User: What surface of profilin, here from Neobatrachia, does this antibody Fv cover?
Target: MSWNDYINNFVDGTVCTDAVILSLSPPHGVWAGHSSGNLCSVTAQEITPLISKDRNQLFINGIVLGGVKCSVLRDLWNEDSQQCLDARTKSSDGGTTFNIHMVRTNQAIVILKGGNGIHGGQLSQKCFDTIKYLRGVGY
Starting design: VH: EVKLDETGGGLVQPGRPMKLSCVASGFDFSKYQMNWVRQSPEKGLEWVAQIFIYGGTDETYYSDSVKGRFTISRDDSKSSVYLQMNNLRAEDMGIYYCTSGNAALQYWGQGTLVTVSA VL: DVVMTQTPLSLPVSLGDQASISCRSSQSLSAKYGLNSLHWYLQKPGQSPKLLIYKVSERASGVPDRFSGSGSGTDFTLKISRVEAEDLGVYFCSQRLYYPQTFGGGTKLEIK

Backbone model:
Amino acid sequence: MSWNDYINNFVDGTVCTDAVILSLSPPHGVWAGHSSGNLCSVTAQEITPLISKDRNQLFINGIVLGGVKCSVLRDLWNEDSQQCLDARTKSSDGGTTFNIHMVRTNQAIVILKGGNGIHGGQLSQKCFDTIKYLRGVGY
Amino acid sequence: EVKLDETGGGLVQPGRPMKLSCVASGFDFSKYQMNWVRQSPEKGLEWVAQIFIYGGTDETYYSDSVKGRFTISRDDSKSSVYLQMNNLRAEDMGIYYCTSGNAALQYWGQGTLVTVSA
Amino acid sequence: DVVMTQTPLSLPVSLGDQASISCRSSQSLSAKYGLNSLHWYLQKPGQSPKLLIYKVSERASGVPDRFSGSGSGTDFTLKISRVEAEDLGVYFCSQRLYYPQTFGGGTKLEIK
């Protein structure tokens, strides 16, 4: 199964509408992403704060993913059984906002964007088996 | 210093059970996956079983040669991993190593010898 | 299962020689995920295996730079630029990309 196959399995247009897989290590290269979404445009500059030790700044400043500003809702990045972060997109004009689920493995970051009304737990379940596999083989 | 210390090996008759233990120190045990790898002159190094915590539960994997007969488990309060081996066969004979690491099996114990003989 | 085939099975050398050990996998270790999950272990006489090289070319802590790993896809090589007495033992390659994790049969590096 290729990285693009994982993206295609994640993105169903209802629970998950956008996804990206990228390197945890600098320069944070994108391995695969949903071509019509914005997450595949994520930059190393956007990822660098996410992996920093100063976690308080994430709650104060938020994060940016593929040019889209997000609020951090829950930070479990350093919790060993979780290693994830939940965020929500900000709207500049009052439009619909969407939940973001981000999870790291040993070598990768997987980011999923939810559809309207989708909660972070549903996104977590969407990638659960993939993250389990990657962690089991040391990715 | 990371240390993995296997015990429980010895002589066992075919069809009988045996339980191996491994005590870990020098790292945060709950963060790491644990594996058993065995070594025999005939088959060399052979991965046996793996356990790691994901989503609040223990995830376990086994080689086909031991599925249904062997059970891996862990006790985080004792920093220990176990291998319950049931219905032992001659092909299970060898040195059993407790191992752990990230991308590769970085840490190995000294091994404990399992001899299966009538 | 991914079969790991090492050659040679035995490699007699003189101290100071260059040594080269080959490992071939029955499936590409890089094509499925674009990542190389090939590792090398050294088992010295009377000892347990120890990690030598991981992810094809990354030396484990404390491993001298006379050890180098290379390769991609199905073909991988471990080189020792100048063999020392402490390098003698059995070398194993291993893959962890696919379940089950599998090991090569070993290459014994020994004195002529």

Model: It covers the C-terminal helix around Phe128 to Gly136, the terminal Tyr139, the aromatics Trp3 and Trp31, and a loop bearing Asp80 and Ser81. Binder residues carry H: for heavy or L: for light and are numbered sequentially along each chain; unprefixed residues are profilin's. All structures and binding effects here are computed, not measured.

User: Each round builds on the best design so far. After H:S30H, H:K31R and L:L97M, how well does the Fv bind?

Model: Probably about as well as before, so the starting design stays. In CDR-H1, H:His30 adds a hydrogen bond to Asp80, and H:Arg31 keeps lysine's salt bridge there but nears the positive Arg104. In CDR-L3, L:Met97 retains the backbone bond to Tyr133 but loses leucine's contact with Tyr139. Gains and losses may cancel.

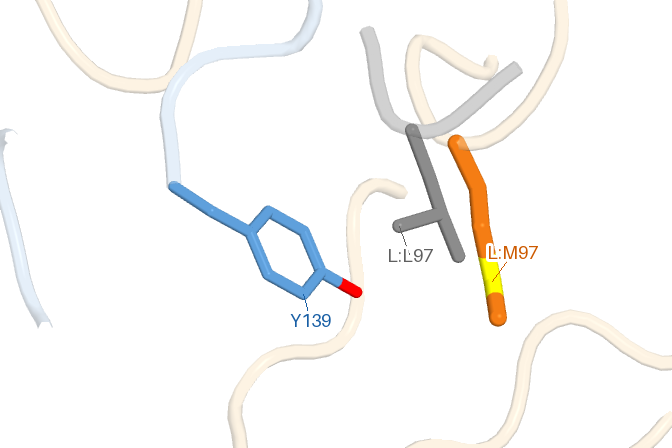
L:L97M beside Tyr139, with the old side chain gray, the new one orange and target residues blue. The close-ups each come from a single predicted structure, whose polar contacts are dashed; some don't hold up in repeat predictions, and the text doesn't count them.

User: True or false: H:G55L weakens predicted binding.

Model: False; it is roughly equal, and the mutation is not kept. This CDR-H2 glycine only grazes Ser81 and Phe128. Leucine rests against Gln82 and Phe128, and the loop bonds to Ser81, but H:Tyr54 loses its hydrogen bond to Phe128's backbone, an apparently even trade.

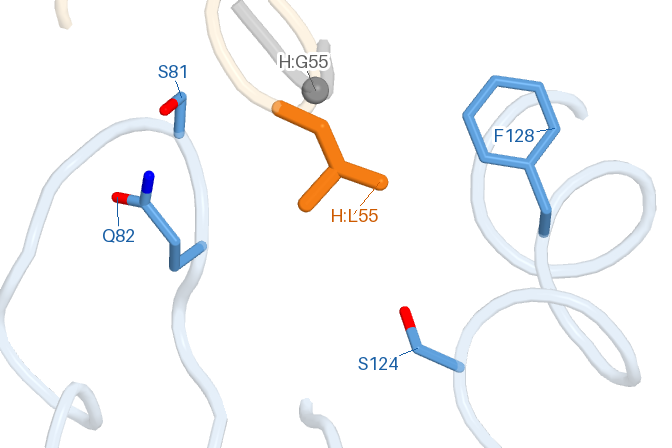
H:G55L with Ser81, Gln82, Ser124 and Phe128.

User: Is L:Y33V with L:L35H beneficial, detrimental or neutral?

Model: Beneficial, by prediction, and both are carried forward. In CDR-L1, the smaller valine still meets Trp3, while histidine gives up leucine's contact with Trp31 and most of its hold on Tyr139. Neighbouring L:Asn36 now lies against Tyr139 and hydrogen-bonds to Gln107. The loop may settle better, though neither mutation can be credited alone.

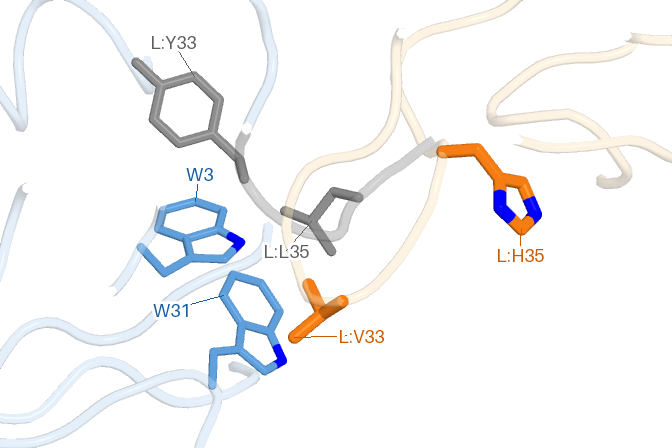
L:Y33V and L:L35H near Trp3 and Trp31, with the old binder laid onto the new pose.

User: Is H:A103P an upgrade or a downgrade?

Model: A large predicted downgrade, so it is dropped. In CDR-H3, alanine and proline both merely brush the region around Val137 and Gly138. H:Gln50 gains contact with Gly136, and L:Val33 loses Trp3. These shifts hardly explain so large a drop; proline's rigid ring may strain the loop.

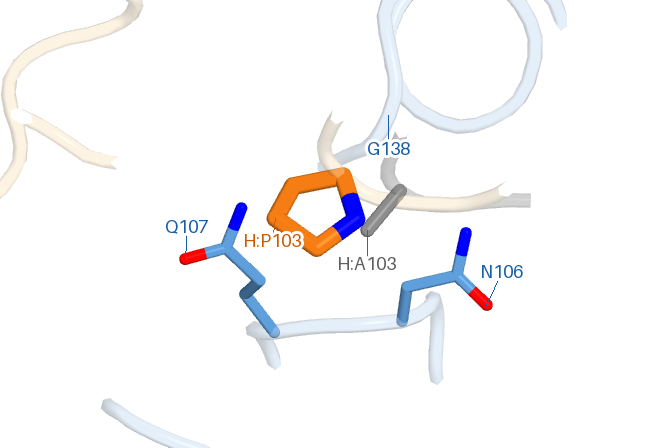
H:A103P near Asn106, Gln107 and Gly138.

User: How well does it bind after L:Y99D?

Model: Probably far less well, so tyrosine stays. In CDR-L3, L:Tyr99 lies against Tyr133, Gly136 and Val137 and hydrogen-bonds to Gly136's backbone. The variant cannot be placed reliably. A short, charged aspartate presumably replaces neither the ring's surface nor the hydroxyl's reach.

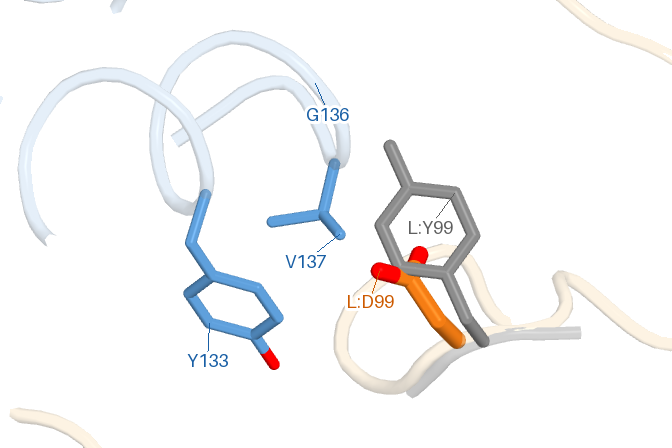
L:Y99D laid onto the earlier design's pose, with Tyr133, Gly136 and Val137.

User: True or false: H:S30P, H:F52L and H:G56E together weaken predicted binding.

Model: True, severely, and none is kept. H:Ser30 and H:Gly56 only skim Asp80 and Ser81 respectively, whereas H:Phe52 in CDR-H2 sits against Lys132 and Gly136. No dependable pose emerges. Losing the flat ring is a plausible cause, but proline or glutamate could also distort a loop.

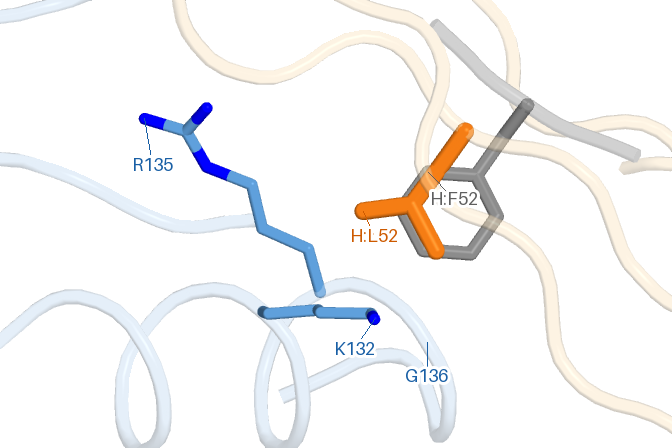
H:F52L with Lys132, Arg135 and Gly136.

User: Which label fits L:N36V: beneficial, detrimental or neutral?

Model: Detrimental in the prediction, so asparagine remains. Its amide bonds to Gln107, which valine's nonpolar side chain cannot do, and its contact with Tyr139 goes too. L:His35 gains a backbone bond to Tyr139, but L:Val33 leaves Trp3, suggesting a wider disturbance of CDR-L1.

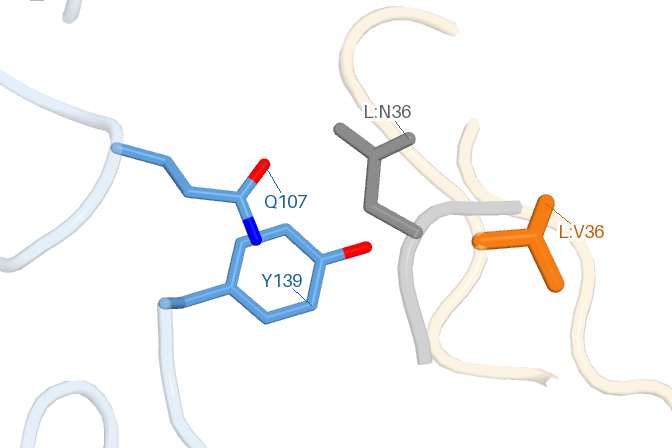
L:N36V with Gln107 and Tyr139.

User: Upgrade or downgrade: H:K31R, H:N102G and L:L97I?

Model: A large predicted upgrade, and all are carried forward. Where lysine now merely touches Asp80, H:Arg31 forms a salt bridge and also bonds to Asn78, despite nearby Arg104. H:Gly102, like the asparagine, makes only light contact, but adjacent H:Ala103 gains a backbone bond with Gly138, perhaps through glycine's flexibility. L:Ile97 keeps the bond to Tyr133.

H:Phe52 also reaches Arg135, while H:Gln33 loses its bond there and L:Asn36 releases Gln107 and Tyr139. No single mutation can claim the gain, and H:K31R was also in the neutral opening round.

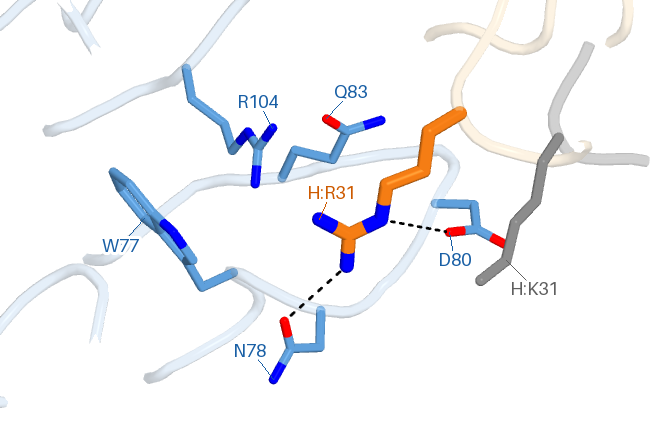
H:K31R with Trp77, Asn78, Asp80, Gln83 and Arg104.

User: After H:G56I, L:A31S and L:V33P, how does binding fare?

Model: It is probably much weaker, and all are discarded. Beforehand, H:Gly56 grazes Ser81, L:Ala31 has no lasting contact, and L:Val33 touches Trp3 and Tyr139. The variant has no trustworthy pose. Proline may bend CDR-L1 away from those rings, or isoleucine may distort CDR-H2.

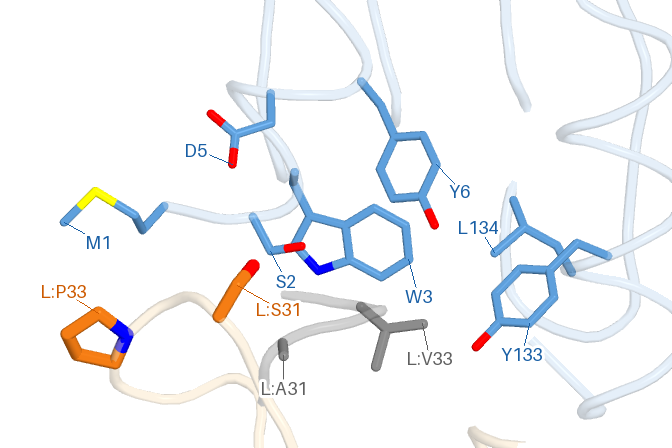
L:V33P and L:A31S laid onto the earlier design's pose, near Met1, Trp3, Tyr6 and Tyr133.

User: True or false: L:A31D is expected to bind less tightly.

Model: True, so alanine stays. It makes no persistent contact, whereas aspartate brushes Trp3 and Tyr139. H:Gln33 gains bonds to the backbone of Arg135 and Gly136, so the contacts alone do not explain the loss. A negative charge beside these aromatics may be costly.

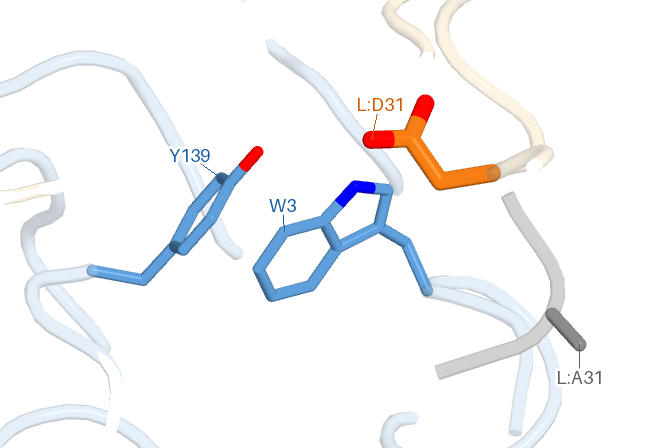
L:A31D near Trp3 and Tyr139, with the old binder laid onto the new pose.

User: What label does H:A103P earn on the current design?

Model: Beneficial, as predicted here, and it is kept. Proline gives up alanine's backbone bond with Gly138 but nestles against Gln107 as well as Tyr139, both of which L:Lys55 releases. L:Gly34 gains a backbone bond with Met1. The same mutation fared badly earlier; the glycine now at H:102 may let the loop accommodate it, though other positions have changed too.

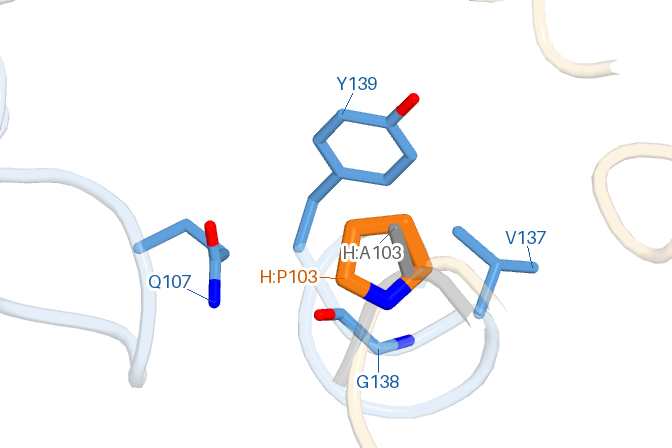
H:A103P with Gln107, Val137, Gly138 and Tyr139.

User: Are H:R31K, L:V33Y and L:H35L together an upgrade or a downgrade?

Model: A steep predicted downgrade, so these reversions are dropped. H:Lys31 loses arginine's contacts with Asp80 and Gln83 while staying near Arg104. L:Tyr33 trades Tyr139 for Tyr6 and Tyr133, and L:Leu35 trades Trp31 for Tyr139; both still touch Trp3. L:Lys32 loses its bond to Tyr6. The missing salt bridge may contribute, but blame cannot be apportioned.

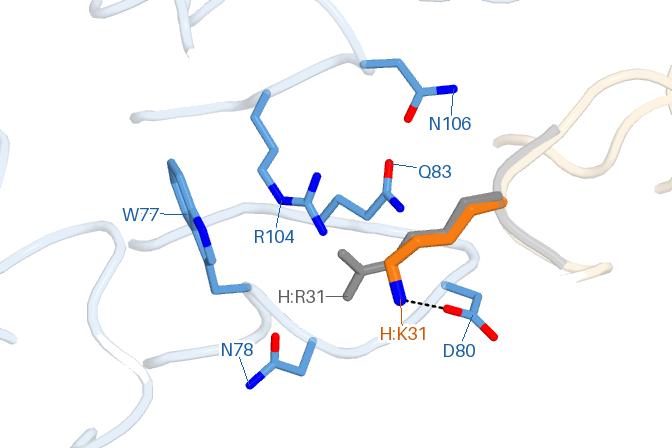
H:R31K with Asn78, Asp80, Gln83, Arg104 and Asn106.

User: How well does it bind after L:G34N?

Model: Probably less well, so glycine is retained. Asparagine touches Ser2 and Trp3, but the backbone bond with Met1 disappears. L:His35 leaves Trp3 and Trp31 and bonds to Tyr139 instead. A side chain here seems to displace CDR-L1 from the tryptophans.

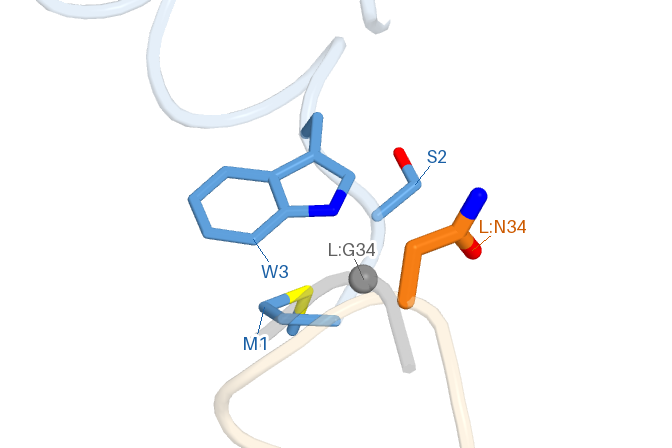
L:G34N with Met1, Ser2 and Trp3.

User: True or false: H:G101S lowers predicted affinity.

Model: True, greatly, and it is not kept. This CDR-H3 glycine just grazes Gly138, and serine makes no stable contact. Elsewhere, H:Ser30 loses Asp80, H:Arg31 loses Asn106 and H:Gln50 loses its close fit against Gly136, although H:Gln33 and H:Tyr54 gain bonds to the helix backbone. The effect looks indirect, perhaps through loop shape.

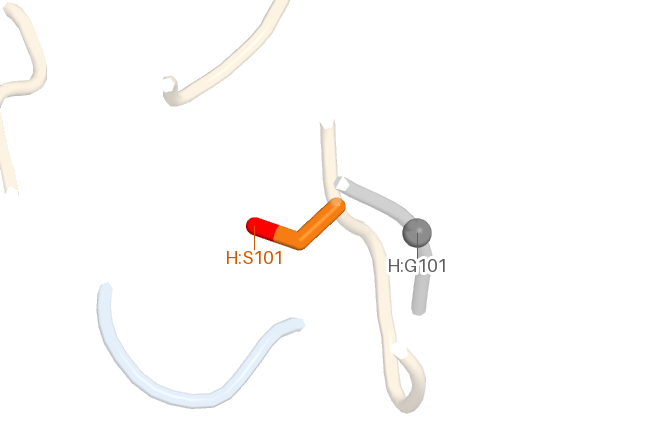
H:G101S, with no target residue close enough to be drawn.

User: Beneficial, detrimental or neutral: H:F52N with L:G34F?

Model: Strongly detrimental by prediction; neither is kept. H:Phe52 spans Lys132, Arg135 and Gly136, and L:Gly34 bonds with Met1, but the variant's placement is too uncertain to read. Small, polar asparagine probably cannot cover that helix face, and phenylalanine may crowd the N-terminus. Either could be responsible.

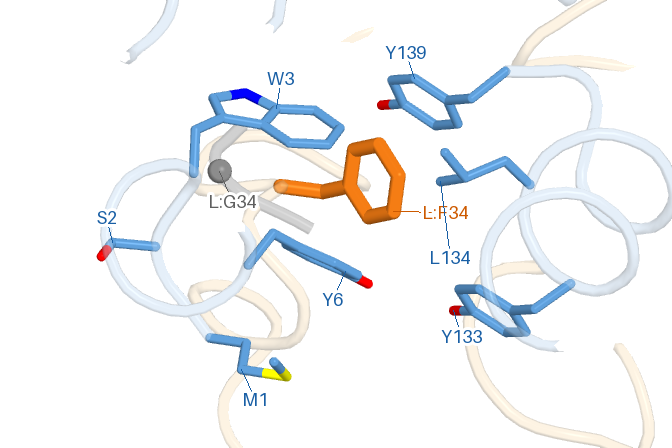
L:G34F laid onto the earlier design's pose, near Met1, Ser2, Trp3 and Tyr6.

User: Do H:R31K, H:P103I and L:H35L make an upgrade or a downgrade?

Model: A predicted downgrade, so the best design so far stands. H:Lys31 keeps the Asp80 salt bridge but loses Gln83 and Asn106. H:Ile103 meets Gln107 and Tyr139 as proline does, while L:Leu35 loses histidine's contacts with Trp3 and Trp31. H:Ser30 also leaves Asp80. New bonds from H:Gln33 to the helix and from L:Val33 to Trp3 apparently do not compensate.

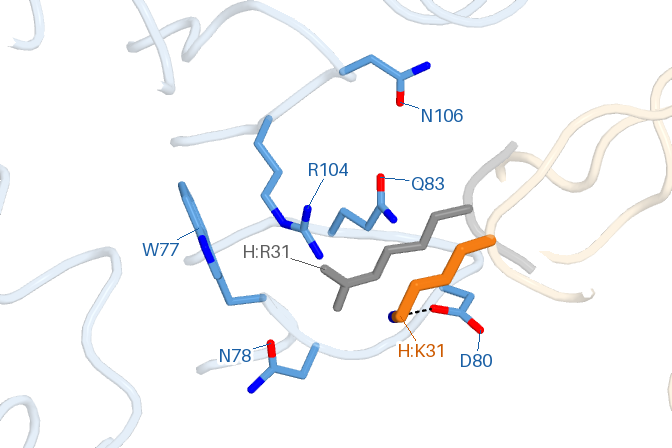
H:R31K with Trp77, Asp80, Gln83, Arg104 and Asn106.

User: Which design is best overall?

Model: The one carrying H:K31R, H:N102G, H:A103P, L:Y33V, L:L35H and L:L97I. It is predicted to bind far better than the start, with a confidently modelled interface.
Final design: VH: EVKLDETGGGLVQPGRPMKLSCVASGFDFSRYQMNWVRQSPEKGLEWVAQIFIYGGTDETYYSDSVKGRFTISRDDSKSSVYLQMNNLRAEDMGIYYCTSGGPALQYWGQGTLVTVSA VL: DVVMTQTPLSLPVSLGDQASISCRSSQSLSAKVGHNSLHWYLQKPGQSPKLLIYKVSERASGVPDRFSGSGSGTDFTLKISRVEAEDLGVYFCSQRIYYPQTFGGGTKLEIK

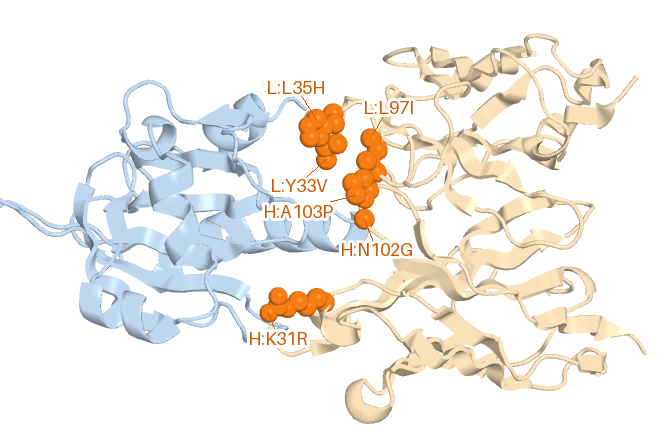
The whole final complex, target pale blue and binder pale orange, with side chains that differ from the start as orange spheres.

User: What does this target want from a binder?

Model: The predictions favor aromatic cover for the C-terminal helix, from H:Phe52, H:Tyr54 and L:Tyr99, plus hydrogen bonds to its backbone, especially from H:Gln50 and L:Tyr99 to Gly136. They favor arginine at H:31 facing Asp80, and compact L:Val33 with L:His35 against Trp3, Trp31 and Tyr139, though these choices appear only in combinations. Glycine suits H:101 and L:34. Proline at H:103 suits Gln107 and Tyr139, but helps only in the design that already has H:Gly102 and its companion mutations.

They disfavor aspartate at L:99 or L:31 and valine at L:36. Replacing H:Phe52 or H:Gly56 also looks risky, though neither is changed alone. Extra contacts are no guarantee of better predicted binding when they cost a neighbour its hold.